Biochemist: The starting design is an antibody Fv against a YolD-like family protein from Bacillaceae, possibly just one domain of it.

Target: MKDRGIMKWMPAFIQPEQMKMMKEAQADYYKLEKPVLDEHEIEEINSTILEAIEFTQEVTVTYFENGSFKPCMGYIHFLDQYNKHIRVMDKFEEVHRIKFEDIINVQII

Starting design: VH: QVQLVESGPGLVQPSQSLSITCTVSGFSLTEKAIHWVRQSPGKGLEWLGVIGRRGKRIYNAAFISRLSITKDNSKSQVFFKMNSLQPNDTAVYYCDRLKMGDDYEDYWGQGTLVTVSA VL: DVLMTQSPLSLPVSLGDQASISCRSSQTNLLNNVNIYVEWYLQKPGQSPKLLIYKTSNRAYGVPDRFSGSGSGTDFTLKISRVEAEDLGVYYCFQTLEDPLTFGGGTKLEIK

Modelled complex:
């Protein structure tokens, strides 16, 4: 039986439909939908941001951009309420601006 | 408009030091980090290190024993020094402002070729 | 160090063809199903490298929409939907999360 290179009239072991489903799942993984945060989740994020600023704690900020979640790791350098973003300084002293609306999670350490 | 220009010696004898000056314009060194990258036929593109907007320096561990990056914010200049050059250090050396933060695009110098004679 | 392995090393194409370039990292930086940062650069003959794609899938300023980036985990792809003569050069992937920052070995795009 030639399991590798030729997908054929396979018995119940390896099926072309299963391979197709895996490829489709991988494609769907690249195009995620933005989560909608409720008021409680937003309050938790705000509290974590303020704690991290007060105690100078390194964070991982998870934000949603262009159909996917993206990480940003560093210290919250500034909270800009007028322009509605945080500024995170990474270990290379590069400053990242992350809009409040794009923030999904903030985790200290 | 943002510009970076490398100025270097061209030819270096073995075991000598390399000094390159990167002169920037169109932005302040207090606002952006400056990275150093070299390109050689044998090793392609290699990241060498960075000097941050506040002056923090991070060097690639492979070069840390012989590399020094400093800057003068008032002169808009970044200074790259590498000791104990050997022929395999022959490369084009770039200073650059990478798009790693909230920048709109990357900016590279045109590069300066440094040849270490055999 | 994170090793970035590109394939193919050389990619000959005809104008108008689709091109696909692969980059694999030696380790993942996934944090709870988020993508890691991979950038793509084009170095045209006689020029400095220039950014095409940042944060895996975002086109840099002025980059045509025929360029697209994708990927997650350790596997990343740059696609050019319709190759033009100005696309000739060497393409590099680049990771920006782990010190030292590391480039792939390059993929030369050539017109037949």
């Amino acid at each position: 039986m030639k399991d590798r290179g030729i997908m054929k009239w396979m018995p119940a072991f390896i099926q072309p439909e299963q391979m197709k489903m895996m490829k489709e799942a991988q494609a769907d993984y690249y195009k995620l939908e933005k989560p909608v945060l409720d008021e409680h989740e937003i309050e938790e994020i705000n509290s974590t941001i303020l704690e991290a600023i007060e105690f100078t704690q390194e964070v991982t900020v998870t934000y949603f951009e262009n159909g996917s979640f993206k990480p940003c790791m560093g210290y919250i350098h500034f909270l800009d309420q007028y322009n509605k973003h945080i500024r995170v300084m990474d270990k290379f002293e590069e400053v990242h601006r992350i809009k409040f609306e794009d923030i999904i999670n903030v985790q200290i350490i | 408009q943002v510009q970076l220009v490398e100025s270097g010696p061209g030819l270096v004898q073995p075991s000598q030091s390399l000094s390159i000056t990167c002169t920037v314009s169109g932005f302040s060194l207090t606002e952006k980090a400056i990275h150093w990258v070299r390109q050689s036929p044998g090793k392609g593109l290699e990241w060498l290190g960075v000097i941050g907007r506040r002056g923090k320096r991070i060097y690639n561990a492979a070069f840390i024993s012989r590399l020094s990056i400093t800057k003068d914010n008032s002169k808009s200049q970044v200074f790259f020094k590498m000791n104990s050059l050997q022929p395999n250090d022959t490369a084009v050396y770039y200073c650059d402002r990478l798009k790693m933060g909230d920048d709109y695009e990357d900016y590279w110098g045109q590069g300066t070729l440094v040849t270490v004679s055999a | 160090d994170v090793l970035m392995t590109q394939s193919p090393l050389s990619l000959p194409v005809s104008l108008g063809d689709q091109a696909s370039i692969s980059c694999r990292s030696s380790q993942t930086n996934l944090l709870n199903n988020v993508n890691i940062y991979v950038e793509w650069y084009l170095q045209k003959p006689g020029q400095s490298p220039k950014l095409l794609i940042y944060k895996t899938s975002n086109r840099a300023y002025g980059v045509p929409d025929r360029f697209s980036g994708s990927g997650s985990g350790t596997d990343f792809t740059l696609k050019i939907s319709r190759v033009e003569a100005e696309d000739l050069g060497v393409y590099y992937c680049f990771q920006t999360l782990e010190d030292p920052l590391t480039f792939g070995g390059g993929t030369k795009l050539e017109i037949k």

With each chain numbered sequentially, how does the antibody sit?

Structural biologist: The heavy chain holds the target's stretch from Lys91 to Arg97. Target Phe92 lies against heavy-chain Trp47, Ile58 and Met100 and light-chain Asp99 and Leu101, while the CDR-H2 backbone hydrogen-bonds to target Glu93. The light chain also covers the target's Tyr63 to Pro71. All structures and outcomes here are computed predictions, not assay measurements. Each mutant is compared with the reference, the best design so far.

Biochemist: What would you anticipate from heavy-chain Lys56 to Asn in CDR-H2 with Gly101 to His in CDR-H3?

Structural biologist: A steep decline in predicted binding, with no reliable placement on the target. Lys56 hydrogen-bonds to the backbone of target Lys91 and lies against Glu93, which the shorter Asn may not reach. Gly101 skims target Glu94 to His96, where a ring might not fit. Either could be responsible.

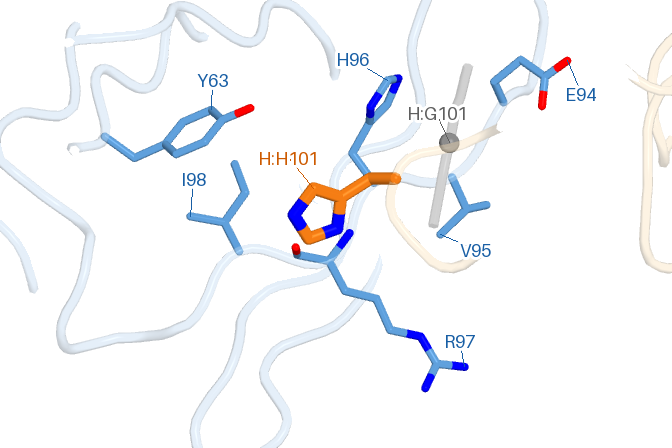
Heavy-chain Gly101 to His is overlaid on the earlier pose near target Glu94, Val95 and His96, with the old residue gray, the new orange and the target blue. The close-ups each come from a single predicted structure, whose polar contacts are dashed; some don't hold up in repeat predictions, and the text doesn't count them.

Biochemist: Rate heavy-chain Gly52 to Ser with Arg54 to Gln, both in CDR-H2: helps, hurts or neutral?

Structural biologist: It hurts predicted binding badly, and no dependable pose emerges. Arg54 hydrogen-bonds to target His77 and rests on Met89 and Glu93. Gly52 grazes target Phe92 and Glu93, so even a small side chain might disturb the loop, though that mutation isn't isolated.

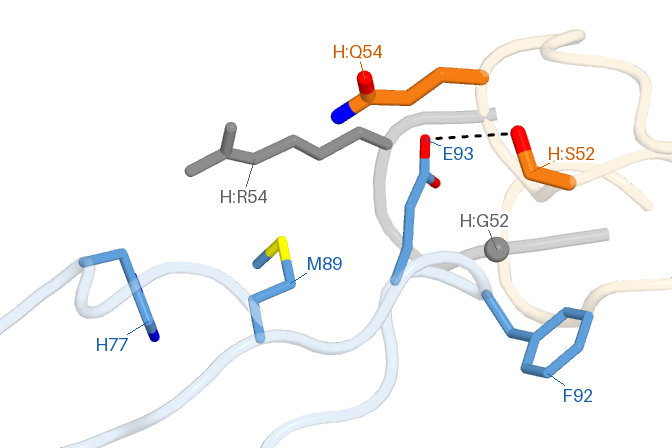
Heavy-chain Gly52 to Ser and Arg54 to Gln are shown with target His77, Met89, Phe92 and Glu93.

Biochemist: Characterise the effect of heavy-chain Ala33 to Ser in CDR-H1 and Met100 to Ser, plus light-chain Leu31 to His in CDR-L1.

Structural biologist: Unfavourable: modelled binding suffers. Both serines hydrogen-bond to target Glu94, and His31 meets Met73. But heavy-chain His35 loses its bond to Glu94, position 100 loses its backbone bond to target His96, and both position 100 and heavy-chain Trp47 leave Phe92. The new polar contacts apparently don't repay those losses.

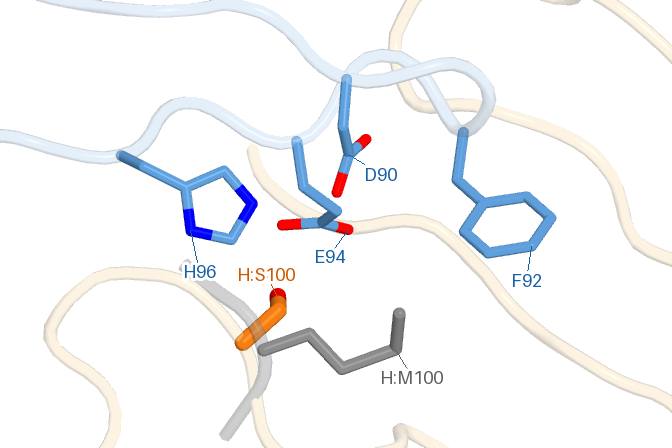
Heavy-chain Met100 to Ser is shown with target Phe92, Glu94 and His96.

Biochemist: Do heavy-chain Gly101 to Arg and Asp102 to Ser, with light-chain Leu31 to His, compromise recognition?

Structural biologist: Yes, severely in the prediction, which finds no trustworthy pose. Ser cannot keep Asp102's salt bridge to target Arg97, and Arg101 puts bulk and positive charge nearby. Both mutants that enlarge Gly101 fare badly, suggesting a tight spot, though each carries other mutations.

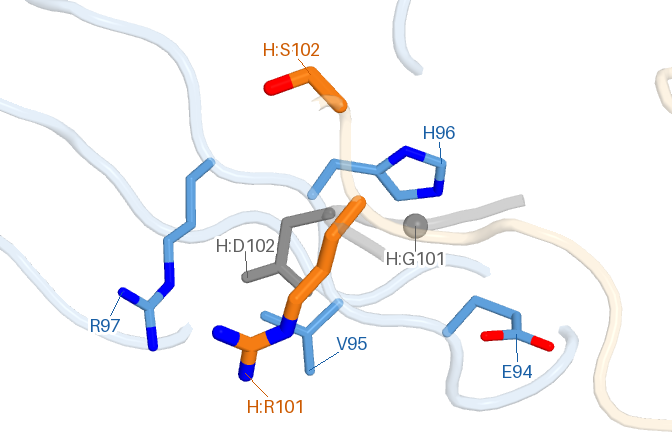
Heavy-chain Gly101 to Arg and Asp102 to Ser are overlaid on the earlier pose beside target Glu94 to Arg97.

Biochemist: Classify light-chain Leu31 to His alone: affinity-enhancing, affinity-reducing or neutral?

Structural biologist: Neutral, as computed, so the starting design remains the reference. Leu31 only brushes target Thr60, Pro71 and Met73, and His only brushes Met73, so little seems at stake. Light-chain Tyr37 loses its hydrogen bonds to target Tyr63 and Pro71 without evident cost.

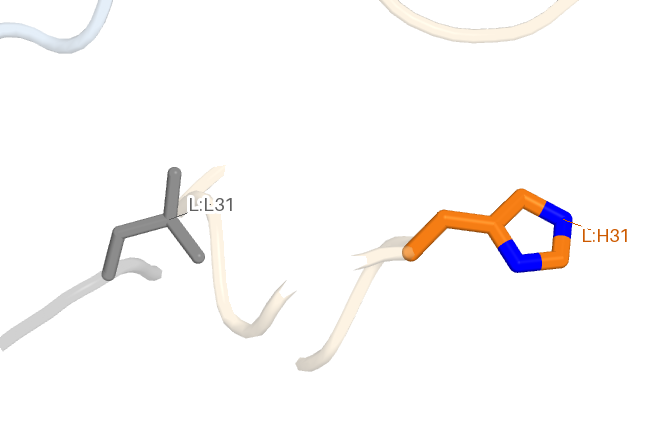
Light-chain Leu31 to His is shown on the new pose, with no target residue near enough to draw.

Biochemist: True or false: light-chain Tyr37 to Phe in CDR-L1, with Asp99 to Phe and Leu101 to Phe in CDR-L3, strengthens binding.

Structural biologist: False; predicted binding weakens, and the antibody docks differently. Phe37 lies on target Ile109 instead of Lys70 and Pro71. Positions 99 and 101 both abandon target Phe92, with Phe99 moving to Phe55 and Phe101 just reaching Gln57. The added rings may overfill the space around Phe92.

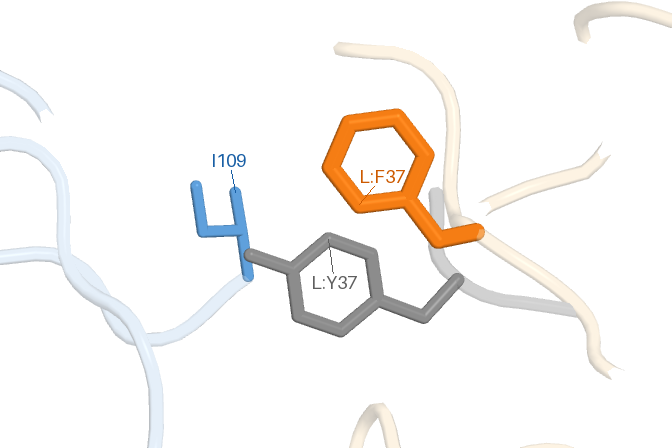
Light-chain Tyr37 to Phe is shown on the new pose beside target Ile109.

Biochemist: What do you expect from heavy-chain Ala33 to Ser and Arg54 to Glu, with light-chain Asn58 to Asp in CDR-L2?

Structural biologist: A predicted improvement, and this mutant becomes the reference. Ser33 hydrogen-bonds to the backbone of target Phe92, which Ala's methyl cannot do. Asp58 trades hydrogen bonds to target Glu65 and Asn66 for a salt bridge with Lys70. Glu54 drops the bond to target His77 but keeps the packing and the backbone bond to Glu93. Both new acids sit near target glutamates, so the gains presumably outweigh some repulsion, but the credit can't be divided.

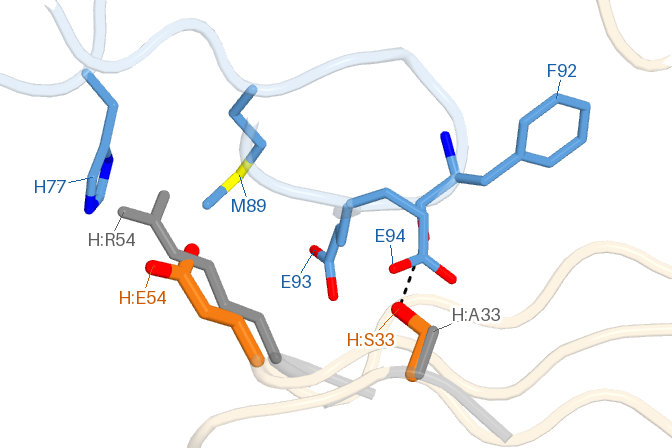
Heavy-chain Ala33 to Ser and Arg54 to Glu are shown with target His77, Met89 and Phe92 to Glu94.

Biochemist: Does heavy-chain Met100 to Arg, with light-chain Glu98 to Ser and Asp99 to Tyr in CDR-L3, help or hurt?

Structural biologist: It hurts greatly in the model, leaving no credible pose. Met100 and Asp99 both lie against target Phe92, while Glu98 hardly reaches Lys91. A positive charge and a bulky ring may be hard to accommodate around that phenylalanine.

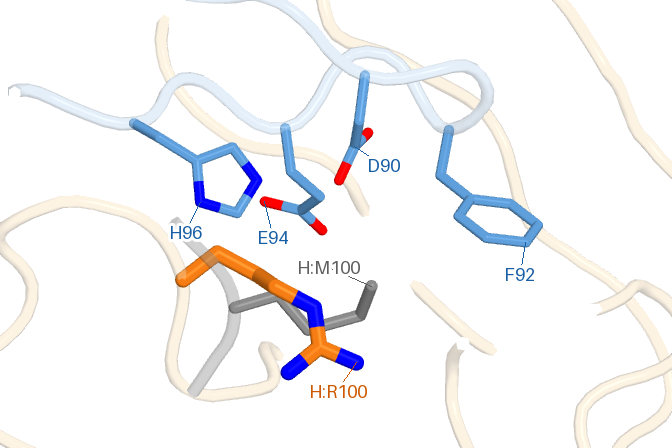
Heavy-chain Met100 to Arg is overlaid on the earlier pose near target Phe92, Glu94 and His96.

Biochemist: How would you characterise heavy-chain Arg53 to Ser in CDR-H2 with light-chain Tyr37 to Ile?

Structural biologist: Neutral: predicted binding is about unaltered, and the reference stays. Ser53 gives up packing on target Met89 and Val95, but keeps its backbone bond to Glu93 and adds one through its hydroxyl. Ile37 loses the bond to target Pro71 and scarcely contacts it. Heavy-chain Ser33 replaces His35 in bonding to target Glu94. Neither large side chain looks essential, though gains may be masking losses.

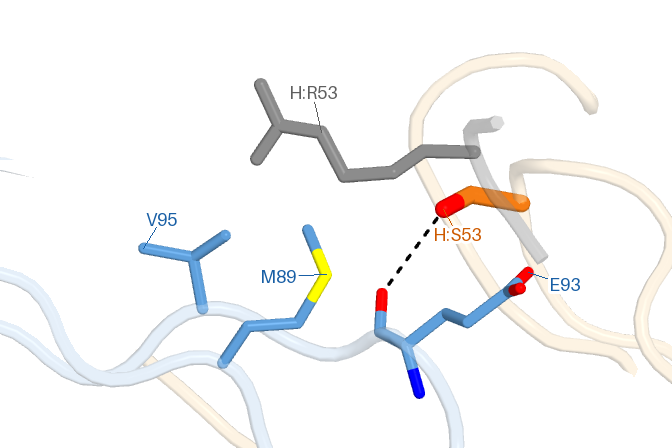
Heavy-chain Arg53 to Ser is shown with target Met89, Glu93 and Val95.

Biochemist: Is recognition compromised by heavy-chain Val50 to Leu in CDR-H2 with light-chain Leu101 to Trp?

Structural biologist: Yes, predicted recognition falls sharply, with no convincing placement. Val50 skirts target Phe92 and Leu101 presses against it. Both mutations add volume, so I infer crowding, as with the earlier Phe at light-chain 101.

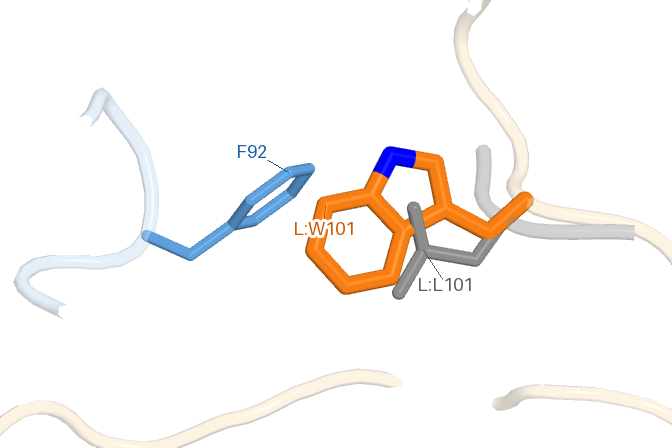
Light-chain Leu101 to Trp is overlaid on the earlier pose beside target Phe92.

Biochemist: Where would you class light-chain Ile36 to Ser, in CDR-L1?

Structural biologist: As affinity-enhancing in the prediction, and it becomes the reference. Ile36 has no consistent target contact, and Ser only grazes Pro71. Yet light-chain Leu31 now packs on target Thr60 and Met73, and Asn32 on Thr60, although light-chain Asp99 leaves Phe92. This single mutation probably acts indirectly, the smaller side chain letting the loop settle against the target.

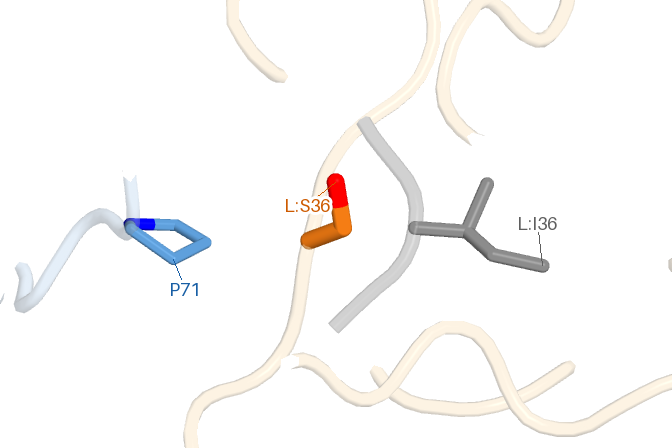
Light-chain Ile36 to Ser is shown on the new pose near target Pro71.

Biochemist: True or false: heavy-chain Ser33 to Lys with light-chain Asp58 to Ser strengthens binding.

Structural biologist: False; computed binding is far weaker, and the pose becomes uncertain. Ser33 fits against target Glu94 and bonds to the backbone of Phe92, where Lys may be too long despite its complementary charge. Ser58 also cannot form Asp's salt bridge with target Lys70.

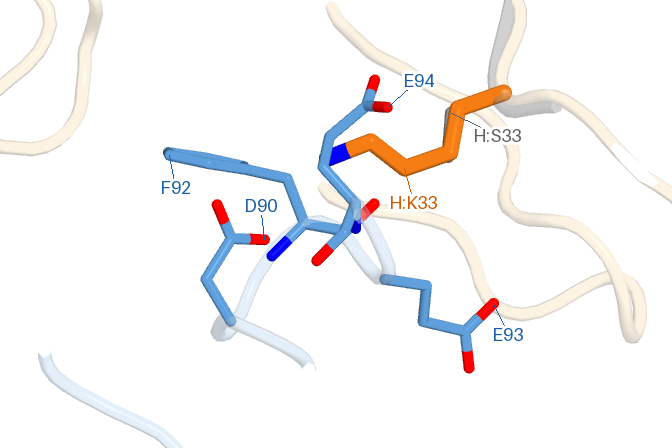
Heavy-chain Ser33 to Lys is overlaid on the earlier pose near target Phe92, Glu93 and Glu94.

Biochemist: What would you anticipate from heavy-chain Lys32 to Arg in CDR-H1 with Tyr104 to Asp in CDR-H3?

Structural biologist: Better predicted binding, making this the new reference. Lys32 has no lasting contact, whereas Arg, with its broad guanidinium group, forms a salt bridge with target Glu94. That is the likeliest explanation, although position 104, which makes no stable contact either way, could act indirectly. The gain comes despite heavy-chain Met100 leaving target Phe92 and Asp102 losing contacts with Val95 and Arg97.

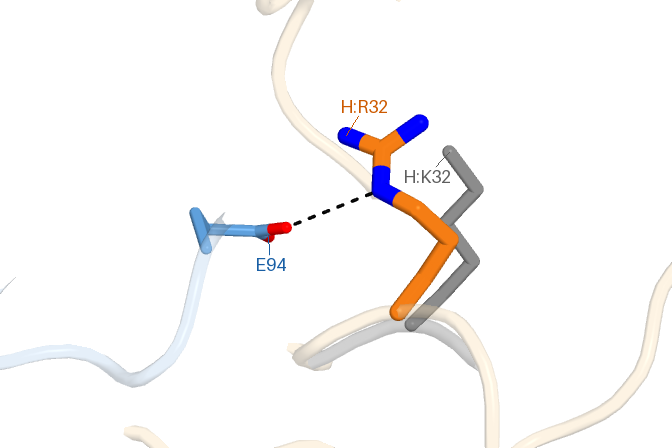
Heavy-chain Lys32 to Arg is shown with target Glu94.

Biochemist: Rate heavy-chain Glu31 to Asp in CDR-H1, with light-chain Leu31 to His and Ser57 to Thr in CDR-L2.

Structural biologist: It hurts predicted binding. Light-chain Leu31 now rests on target Pro71 and Met73; His exchanges those for Thr60, which light-chain Asn32 no longer contacts. Asp31 stays clear of the target and Thr57 is marginal, so the lost hydrophobic packing is my main suspect.

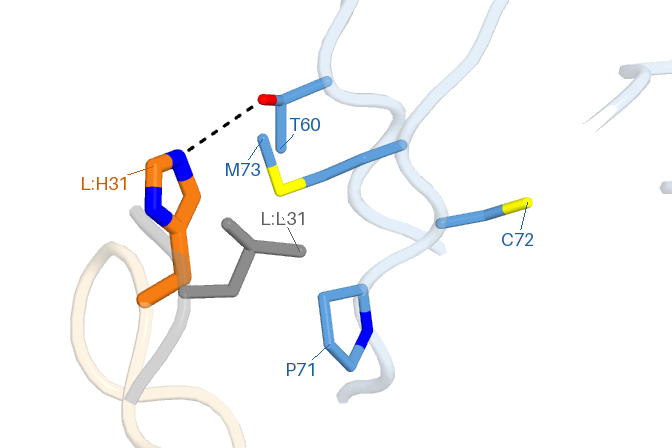
Light-chain Leu31 to His is shown with target Thr60, Pro71, Cys72 and Met73.

Biochemist: Characterise heavy-chain Met100 to Ser with light-chain Leu31 to His.

Structural biologist: Unfavourable for modelled binding. Ser100 still meets target Glu94. His31 hydrogen-bonds to target Thr60 and keeps Met73 but loses Pro71, and heavy-chain Arg53 and Glu54 come off target Met89. Salt bridges appear to target Arg97 and Lys91, yet seemingly don't compensate for the packing.

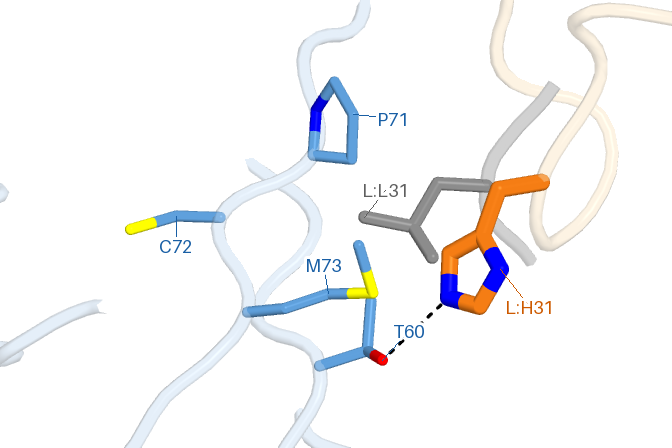
Light-chain Leu31 to His is drawn beside target Thr60, Pro71 and Met73.

Biochemist: Do light-chain Leu31 to His and Thr56 to Val in CDR-L2 compromise recognition?

Structural biologist: Yes, predicted recognition declines. Neither residue at 56 holds a target contact. His31 again bonds to target Thr60 and loses Pro71, while light-chain Asn32 leaves Thr60 and heavy-chain Arg53 leaves Met89. His31 is neutral on the starting design, where Leu hardly engages, but plausibly costs something once Leu is packed, though it isn't tested alone in this setting.

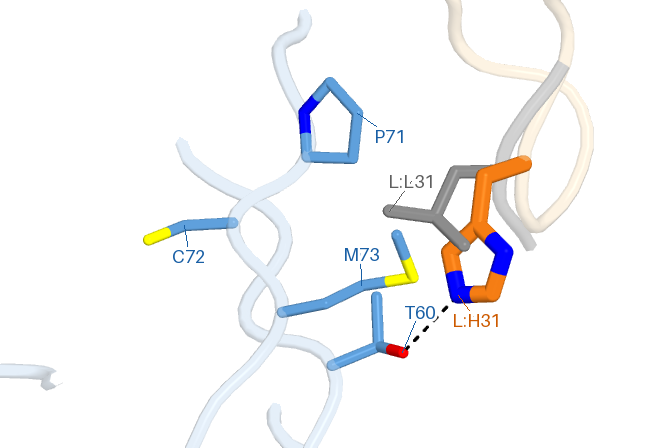
Light-chain Leu31 to His appears with target Thr60 and Pro71 to Met73.

Biochemist: Which design comes out best overall?

Structural biologist: The one carrying heavy-chain Lys32 to Arg, Ala33 to Ser, Arg54 to Glu and Tyr104 to Asp, with light-chain Ile36 to Ser and Asn58 to Asp. It is predicted to bind far better than the start, with a confidently modelled interface.

Final design: VH: QVQLVESGPGLVQPSQSLSITCTVSGFSLTERSIHWVRQSPGKGLEWLGVIGREGKRIYNAAFISRLSITKDNSKSQVFFKMNSLQPNDTAVYYCDRLKMGDDDEDYWGQGTLVTVSA VL: DVLMTQSPLSLPVSLGDQASISCRSSQTNLLNNVNSYVEWYLQKPGQSPKLLIYKTSDRAYGVPDRFSGSGSGTDFTLKISRVEAEDLGVYYCFQTLEDPLTFGGGTKLEIK

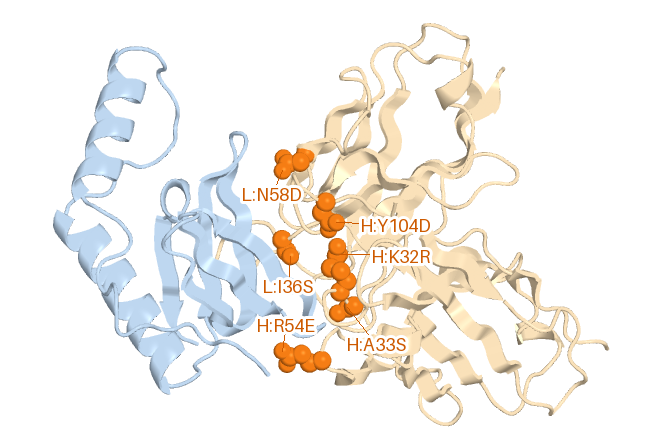
The final complex has the target in pale blue, the antibody in pale orange and the side chains that differ from the start as orange spheres.

Biochemist: So what does this target want from a binder?

Structural biologist: The predictions favour a snug, mostly hydrophobic pocket for target Phe92, lined by heavy-chain Trp47, Val50 and Ile58 and light-chain Asp99 and Leu101. They favour CDR-H2 backbone bonds to target Glu93, with Arg at heavy-chain 32 and a small Ser at 33 beside Glu94. On the light chain, they favour Lys55 and Asp58 pairing with target Glu65 and Lys70, a small residue at 36, and hydrophobic Leu31 and Val34 against Pro71.

They argue against extra bulk around Phe92, a long side chain at heavy-chain 33, replacing heavy-chain Gly52, Met100 or Gly101, and trading packed hydrophobic groups for polar ones. Those warnings come from combined mutations, so they are firmer about regions than about single residues.